# Designing a minibinder against a DUF5376 family protein

The target is a DUF5376 family protein from Pseudomonadota, and the binder is a 77-residue minibinder.

Target sequence: MEIKFTTRFVEVWHKRIHDIEFEYNTEPINALYCYLRELSYNLEFAKEILSQLDSNKLFDIDFSSSYWGVDITDDKFKIYSLMDENDTENQTTLTKHEFRTVIFEWIAFLKNPPNEGYEKLVSMN

Starting binder, the first baseline: RIKFSEELEIAQEQVDKFIEELEEKKDKFLSDKEAIKKIEEAKEAVEKFKDQLKNASNREELFRVLQDFRDVFKFLQ

Co-folded model of the target and the binder:
């Protein structure tokens, strides 16, 4: 799976936002897309997630956002809809390494303003 | 497993509920002109998102528009 962090102008808002595009995916991506979009408005939560991922302890926070749950089983991170938990076509499952990589790179990407042409390619092993 | 048409209906119900919440919020702030102006601007934006939802042709468009809509919700709270 390849991920492009980019920007998009939202006409209704008259505002350019940080956005995500996916290519060559073998899994449903809507859960990951929306989850990352929600983190863009709660950067302190995203940073805490990264801190927990880098610790050698059991995770002591819930990684779930307002609309997307994160179920952690060993090395698997499942992002699923809190509105329809059984819809497997609306779930994204990542390894811990993949989840950390995308969270780390997304935090770094969010540090700069969403100017036109601002992009970064991220590969998930 | 939910059909796309049912997802659209559920999404539109979420938008309708949000519009109702904005009306209730406006009623609480009747004497605050700045708050009322912001709520009216939010209602106009939400109606445009509702139109975009109606025109979504696949799940990716639907969830993109829903997330744009939910971003409004975050800014207003």
């Amino acid at each position: 799976m390849e991920i492009k962090f980019t920007t998009r102008f939202v006409e209704v808002w008259h505002k350019r936002i940080h956005d995500i595009e996916f290519e060559y995916n073998t899994e449903p991506i809507n859960a990951l897309y929306c989850y990352l979009r929600e983190l863009s408005y709660n950067l302190e939560f995203a940073k805490e997630i990264l801190s927990q991922l880098d610790s050698n302890k059991l995770f002591d926070i819930d990684f779930s956002s307002s609309y997307w749950g994160v179920d952690i089983t060993d090395d698997k991170f499942k992002i699923y809809s809190l509105m329809d938990e059984n819809d497997t076509e609306n779930q994204t499952t990542l390894t811990k390494h993949e989840f950390r990589t995308v969270i780390f790179e997304w935090i770094a990407f969010l540090k700069n303003p969403p100017n036109e042409g601002y992009e970064k390619l991220v590969s998930m092993n | 497993r939910i059909k796309f048409s049912e997802e659209l209906e559920i999404a539109q119900e979420q938008v309708d509920k949000f519009i109702e919440e904005l009306e209730e919020k406006k009623d609480k702030f009747l004497s605050d002109k700045e708050a009322i102006k912001k709520i009216e601007e939010a209602k106009e934006a939400v109606e445009k998102f509702k139109d975009q939802l109606k025109n979504a042709s696949n799940r990716e468009e639907l969830f993109r528009v829903l997330q744009d809509f939910r971003d409004v919700f975050k800014f207003l709270q």

Every structure and every effect below is computed, not measured: the complexes are predicted models, judged at the binding interface.

## Step 1: E60F

Binder residue E60 sits on helix 3 and only grazes the target's I29 and N30. What happens when phenylalanine takes its place?

Result: The replacement is predicted to improve binding, and it becomes the baseline. F60 now lies against the target's I29 and Y33, although binder F75 loses its contact with W13. A likely reason is that a large, nonpolar aromatic suits I29 and Y33 better than a charged side chain does.

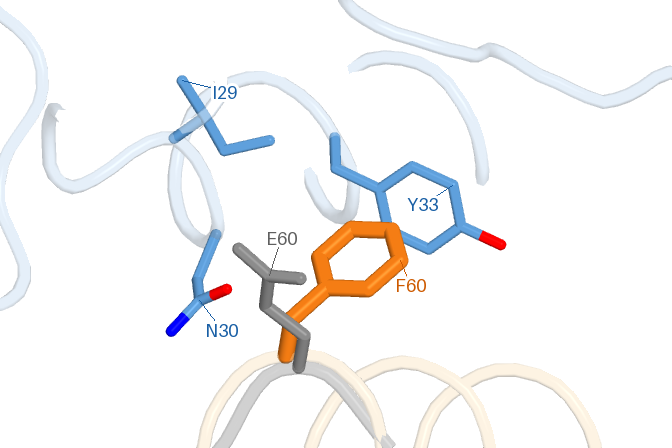
Close-up of E60F, with the old side chain in gray, the new one in orange and target residues I29, N30 and Y33 in blue. In every panel, a dashed line is a polar contact in that particular model; the description keeps to bonds found in a majority of the models.

## Step 2: R70E, F75L

Both residues are on binder helix 3. R70 rests on the target's Y67, and F75 on its Y41. Does the pair of replacements help?

Result: Together they are predicted to impair binding, so the baseline stays. E70 still touches Y67, while L75 contacts W13 instead of Y41, and binder A45 loses W13. The loss of an aromatic beside Y41 may matter, but the pair does not show which replacement is responsible.

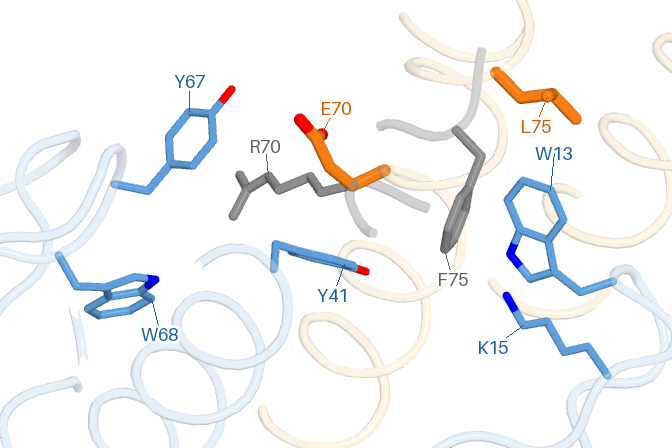
Close-up of R70E and F75L with target residues W13, K15, Y41, Y67 and W68.

## Step 3: R1S, R64S

Binder R1, in the loop at the start of the chain, has no lasting contact. R64, on helix 3, lies along the target's R8 and Y33, despite sharing R8's positive charge. Can serine serve at both positions?

Result: The pair is predicted to impair binding severely, and the baseline is kept. The model no longer places the binder dependably, so no new contacts can be read. Serine is probably too short to replace the broad contact R64 makes, though the two replacements are not separated here.

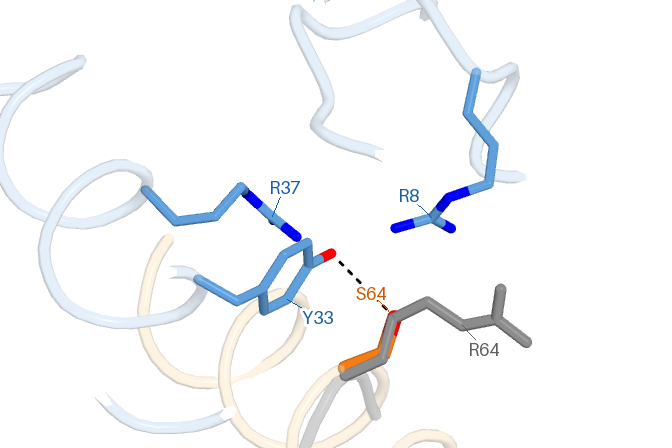
Close-up of R64S with target residues R8, Y33 and R37.

## Step 4: D68E, K74Q

Binder D68, on helix 3, forms salt bridges with the target's R8 and R37 and touches V10. K74, further along the helix, rests on Y41. One replacement keeps its charge and the other loses it. How does the pair fare?

Result: Binding is predicted to be far weaker, and the baseline does not change. The binder's placement is again unreliable, so the contacts offer no explanation. One possibility is that glutamate, being longer than aspartate, fits poorly between the two arginines.

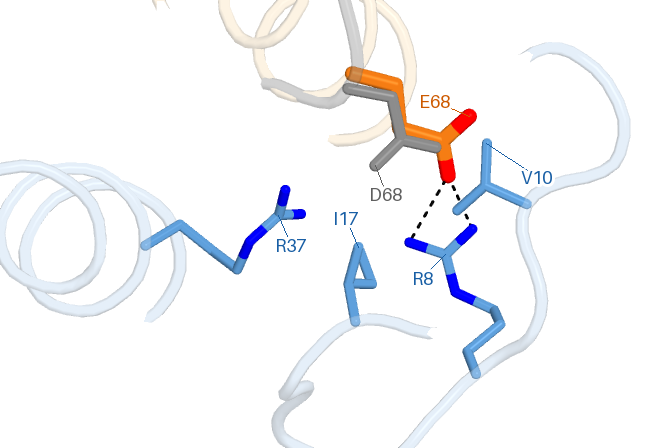
Close-up of D68E with target residues R8, V10, I17 and R37.

## Step 5: F60L, K74L

Binder F60, introduced in step 1, covers the target's I29 and Y33, and K74 lies on Y41. Is leucine a fair substitute at both?

Result: No; the pair is predicted to impair binding, and the baseline stands. L60 keeps I29 but loses Y33, while L74 still touches Y41. The smaller, non-aromatic side chain at 60 probably covers less of the target, though L74 may share the blame.

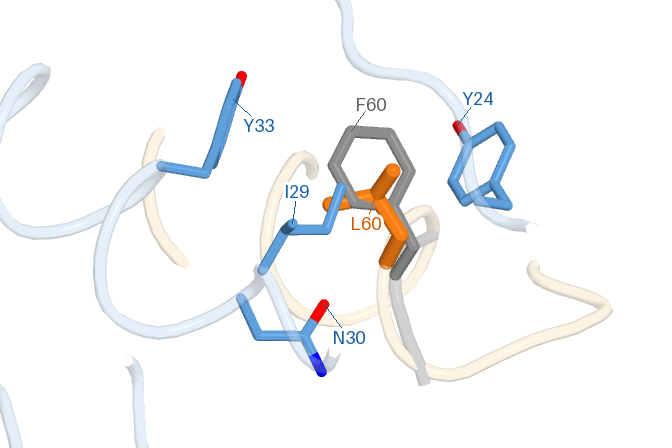
Close-up of F60L with target residues Y24, I29, N30 and Y33.

## Step 6: F49I, D68E

Binder F49, on helix 2, packs against the target's V12 and W13. D68 pairs with R8 and R37 and touches V10. What follows from exchanging both?

Result: Binding is predicted to be impaired, and the baseline remains. There is no trustworthy placement from which to read contacts. Isoleucine is nonpolar but lacks the aromatic ring that F49 offers W13, which may contribute; D68E may do so too.

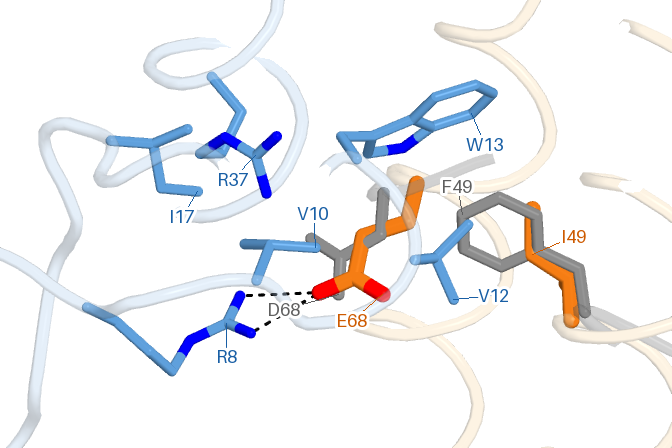
Close-up of D68E and F49I with target residues R8, V10, V12, W13, I17 and R37.

## Step 7: R1S, K74H

Binder R1 still has no lasting contact, and K74 rests on the target's Y41. Serine was tried at position 1 in step 3; histidine is new at 74. Does this combination do any better?

Result: It is predicted to improve binding, and both replacements join the baseline. S1 touches nothing steadily, and H74 keeps Y41. Elsewhere, binder R59 gains a salt bridge with E89 but leaves N90, and F75 regains W13. Histidine's aromatic ring may suit Y41, but the pair leaves the credit unassigned.

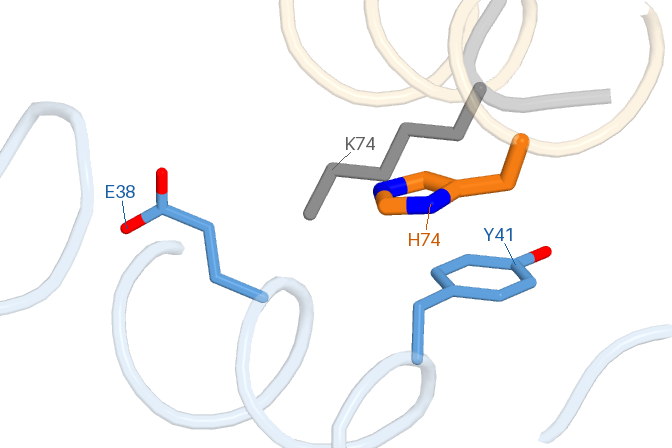
Close-up of K74H with target residues E38 and Y41.

## Step 8: R64P

Binder R64 lies on the target's R8 and Y33, within helix 3. Can proline stand here?

Result: This single replacement is predicted to impair binding, so the baseline is retained. P64 keeps Y33 but loses R8. Around it, K48 leaves V12, F60 trades Y33 for N25 and T26, and D71 loses its hydrogen bond to Y41, while R59 gains N90. Proline fits poorly inside a helix, which may explain the wider disturbance.

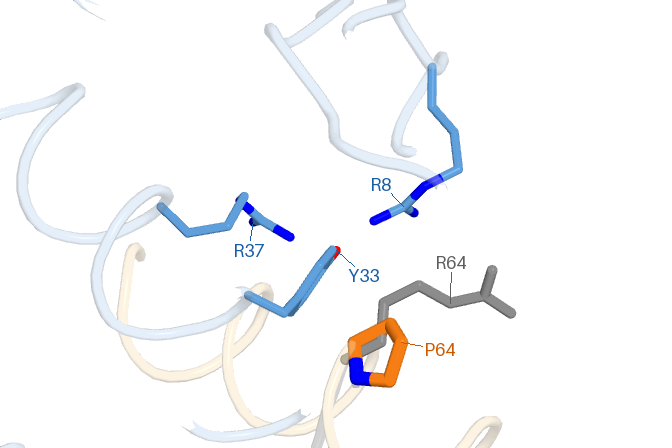
Close-up of R64P with target residues R8, Y33 and R37.

## Step 9: Q14V, V72E

Binder Q14, on helix 1, just reaches the target's M83. V72, on helix 3, packs against W13. What if the first becomes nonpolar and the second acidic?

Result: Predicted binding is about unchanged, and the baseline stays. V14 has no steady contact. E72 keeps W13 and adds a salt bridge with K15, and binder F73 gains W13. However, D68 loses V10 and its backbone hydrogen bond to W13, and D71 loses its hydrogen bond to Y41. These gains and losses may roughly cancel.

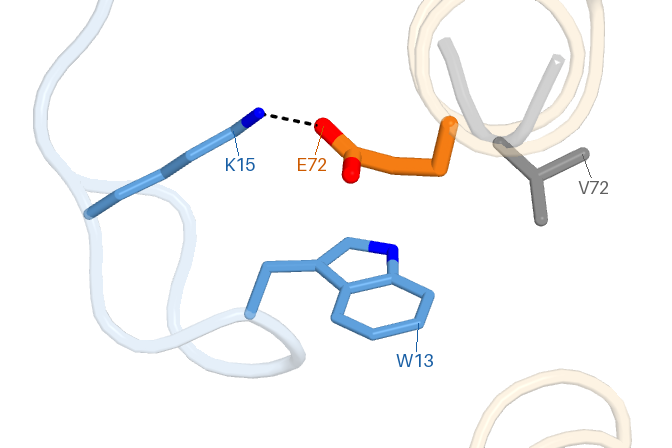
Close-up of V72E with target residues W13 and K15.

## Step 10: Q67W, R70F

On binder helix 3, Q67 touches the target's R37 and R70 lies on Y67. Do two large aromatics make better use of these places?

Result: The pair is predicted to impair binding, and the baseline is unchanged. W67 reaches C34, R37, E38 and Y41, and its backbone hydrogen-bonds to R37, but F70 has only slight contact with Y41 and Y67. Nearby, R59 exchanges its E89 salt bridge for contact with N90, F63 loses N90, and D71 pairs with K15 instead of R37. The added bulk may disturb these neighbors; more contact at one residue is evidently not enough.

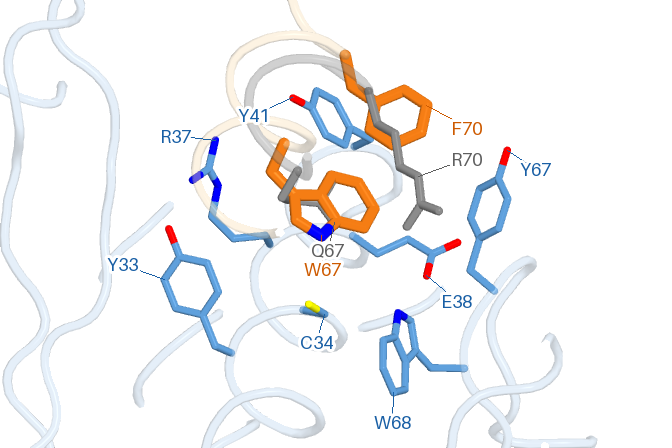
Close-up of Q67W and R70F with target residues Y33, C34, R37, E38, Y41, Y67 and W68.

## Step 11: F63M, R64Y

Binder F63 covers the target's N30, C34, W68 and N90, while its neighbor R64 lies on R8 and Y33. Can methionine and tyrosine take over?

Result: Binding is predicted to suffer badly, and the baseline holds. M63 keeps N30 and C34 but loses W68 and N90. Y64 keeps R8 and Y33 and hydrogen-bonds to R8. R59 loses its E89 salt bridge, F60 loses Y33, and D68 loses its backbone bond to W13. Since Y64 keeps its contacts, the missing aromatic at 63 is a plausible cause, but not an isolated one.

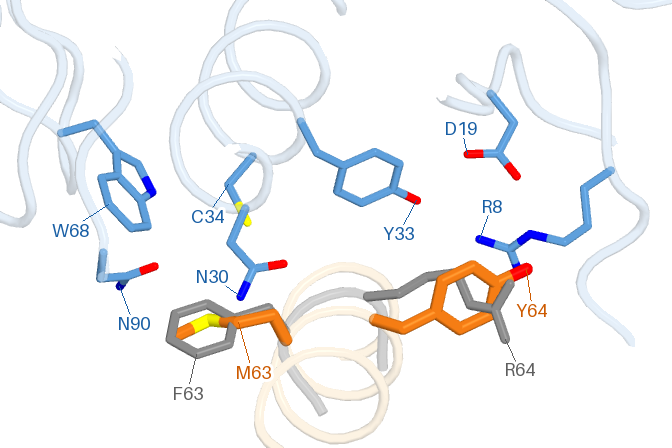
Close-up of F63M and R64Y with target residues R8, D19, N30, Y33, C34, W68 and N90.

## Step 12: R64M, D68G

Binder R64 lies on the target's R8 and Y33. D68 pairs with R8 and R37, touches V10 and hydrogen-bonds to W13 through its backbone. What remains if both charges go?

Result: Very little, it seems: binding is predicted to be strongly impaired, and the baseline stays. The binder has no dependable placement, so new contacts cannot be read. Glycine has no charge to offer the two arginines, which is a likely part of the loss.

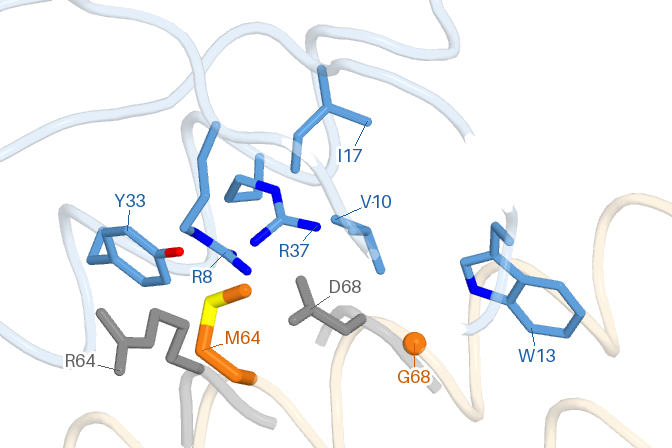
Close-up of R64M and D68G, the variant laid onto the earlier design's pose, with target residues R8, V10, W13, I17, Y33 and R37.

## Step 13: Q67A

Binder Q67 touches the target's R37. How much depends on its polar side chain?

Result: Hardly anything, by this prediction: binding stays about the same, and the baseline is kept. A67 still touches R37, so glutamine's polar group appears to add little here.

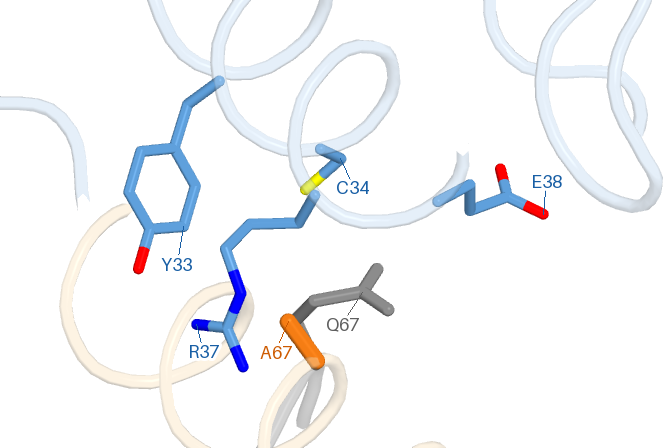
Close-up of Q67A with target residues Y33, C34, R37 and E38.

## Step 14: V72I

Binder V72 packs against the target's W13. Does a slightly larger nonpolar side chain gain anything?

Result: No clear change in binding is predicted, and the baseline carries on. I72 touches W13 just as V72 does, as might be expected from two similar nonpolar side chains.

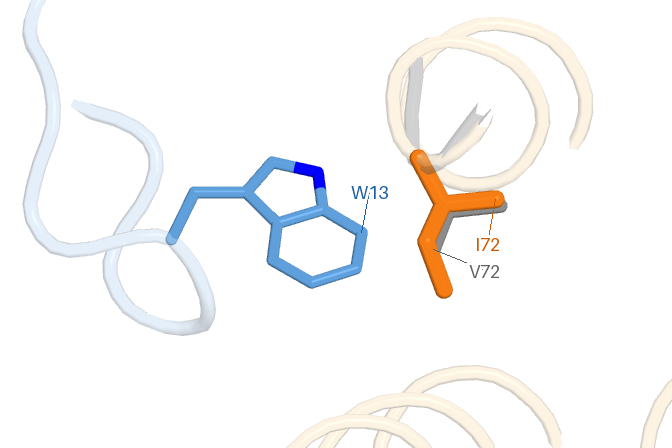
Close-up of V72I with target residue W13.

## Step 15: R70P

Binder R70 rests on the target's Y67 from within helix 3. What does proline do here, with nothing else altered?

Result: It is predicted to impair binding drastically, and the baseline remains. The model gives no reliable placement. Proline's poor fit inside a helix is the likeliest reason, so this says little about the arginine's own contribution.

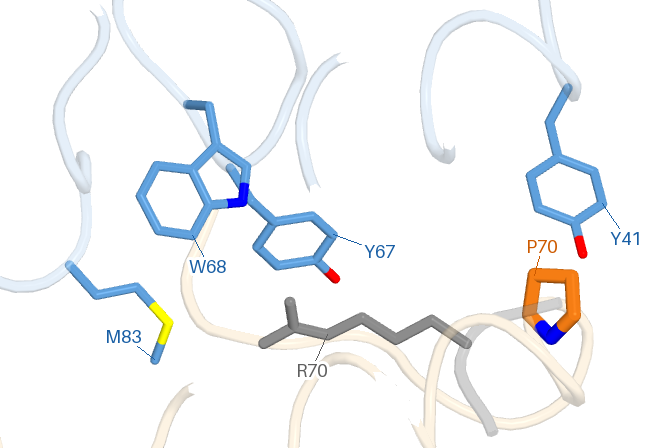
Close-up of R70P with target residues Y41, Y67, W68 and M83.

## Step 16: D68E, F75Y

Binder D68 holds the target's R8 and R37, touches V10 and bonds to W13 through its backbone. F75 packs against W13, K15 and Y41. Can near relatives replace both?

Result: The pair is predicted to impair binding greatly, so the baseline stands. E68 keeps R8, V10 and the backbone bond, but loses the salt bridge with R37. Y75 keeps only W13. Both changes cost contacts, and either could matter; the added polarity of tyrosine may suit this spot less.

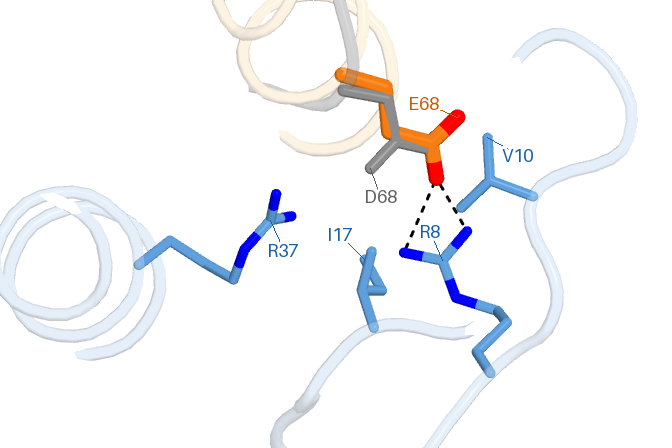
Close-up of D68E with target residues R8, V10, I17 and R37.

## Step 17: E7A, R70E

Binder E7, on helix 1, sits near the target's D87, a like charge. R70 lies on Y67. Does removing one negative charge while adding another pay off?

Result: The pair is predicted to impair binding, and the baseline is unchanged. A7 has no steady contact. E70 keeps Y67 but comes near E38, another negative charge, which may be unfavorable. F60 exchanges I29 for P28, and F75 loses Y41.

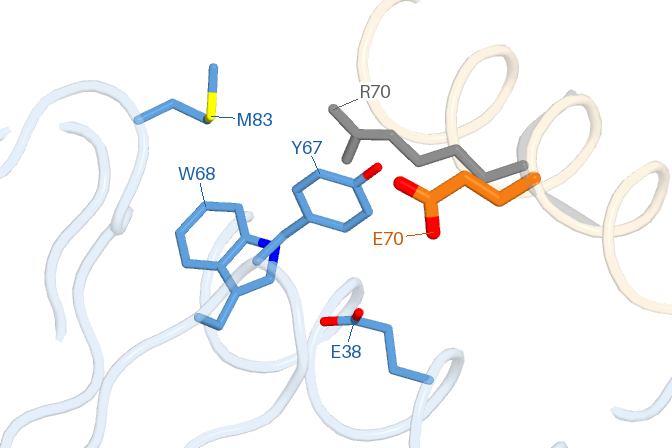
Close-up of R70E with target residues E38, Y67, W68 and M83.

## Step 18: E7D, Q14E

Binder E7 is near the target's D87, and Q14 just reaches M83; both are on helix 1. One replacement shortens an acid, and the other creates one. What is the effect?

Result: The pair is predicted to improve binding by a large margin, and it enters the baseline. D7 remains near D87, with the like charges unresolved. E14 hydrogen-bonds to Y67, R59 gains N90, and A45 loses W13. The new polar contact with Y67 is a plausible source of the gain, though E7D is not tested apart from it.

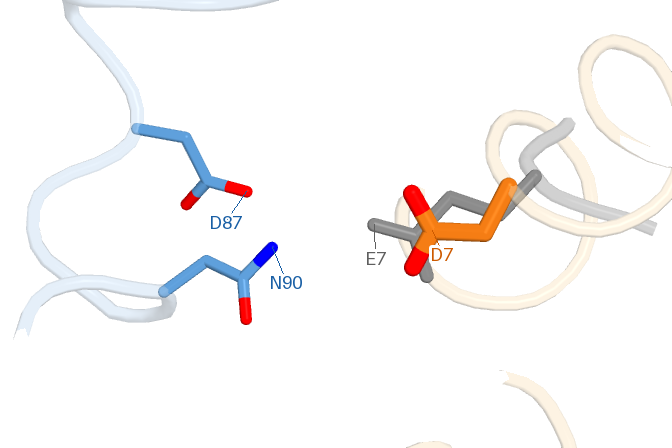
Close-up of E7D with target residues D87 and N90.

## Step 19: L66F, V72I

Binder L66, on helix 3, has no steady target contact, and V72 packs against W13. Is there room for more bulk at both?

Result: The pair is predicted to impair binding, and the baseline stays. F66 still touches nothing steadily, and I72 keeps W13. A45 gains W13, but E14 loses its bond to Y67, R59 loses N90, and D71 loses its hydrogen bond to Y41. V72I alone made little difference on an earlier baseline, so L66F is the likelier cause, perhaps through its bulk.

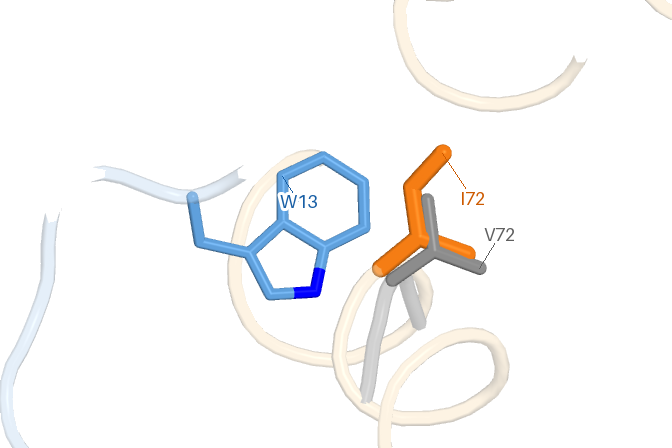
Close-up of V72I with target residue W13.

## The best design

The best design is the baseline set in step 18. It carries R1S, E7D, Q14E, E60F and K74H, and is predicted to bind far better than the starting binder.

Final binder: SIKFSEDLEIAQEEVDKFIEELEEKKDKFLSDKEAIKKIEEAKEAVEKFKDQLKNASNRFELFRVLQDFRDVFHFLQ

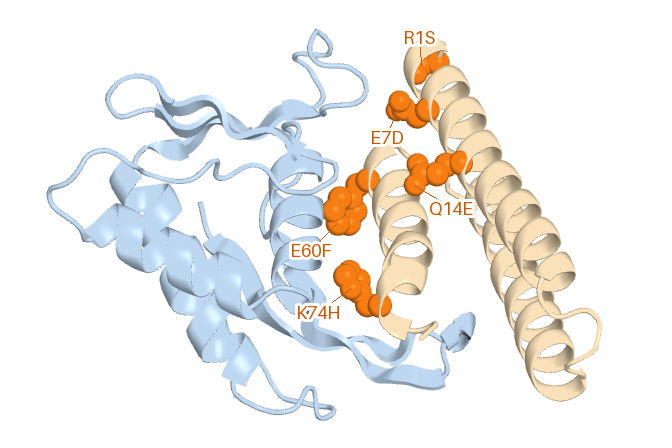
The whole final complex, with the target in pale blue, the binder in pale orange and the side chains that differ from the start as orange spheres.

## What this target wants from a binder

The predictions favor a helix 3 that presents aromatics and well-placed charges. Position 60 wants a large aromatic against the target's I29 and Y33. Phenylalanine at 63 covers N30, C34, W68 and N90, and at 49 and 75 it meets W13; every substitute tried at these three positions came in a losing pair, so the preference is likely but not isolated.

Aspartate at 68 faces R8 and R37. Glutamate and glycine there appear only in losing pairs, so keeping aspartate is the safer choice. Arginine at 64 is favored over all four substitutes tried, though only proline was tested alone. D71, pairing with R37, and K3 and R59, pairing with the acidic loop around D87, are sensible to keep, but were never varied.

Position 72 tolerates valine or isoleucine against W13, and position 67 accepts alanine. Histidine at 74 and glutamate at 14 each arrived in a winning pair, beside Y41 and Y67 respectively, so both are promising rather than proven.

What to avoid: proline within helix 3, extra bulk at 66 or at 67 and 70 together, and a negative charge at 70, near E38. The last two cautions rest on paired replacements.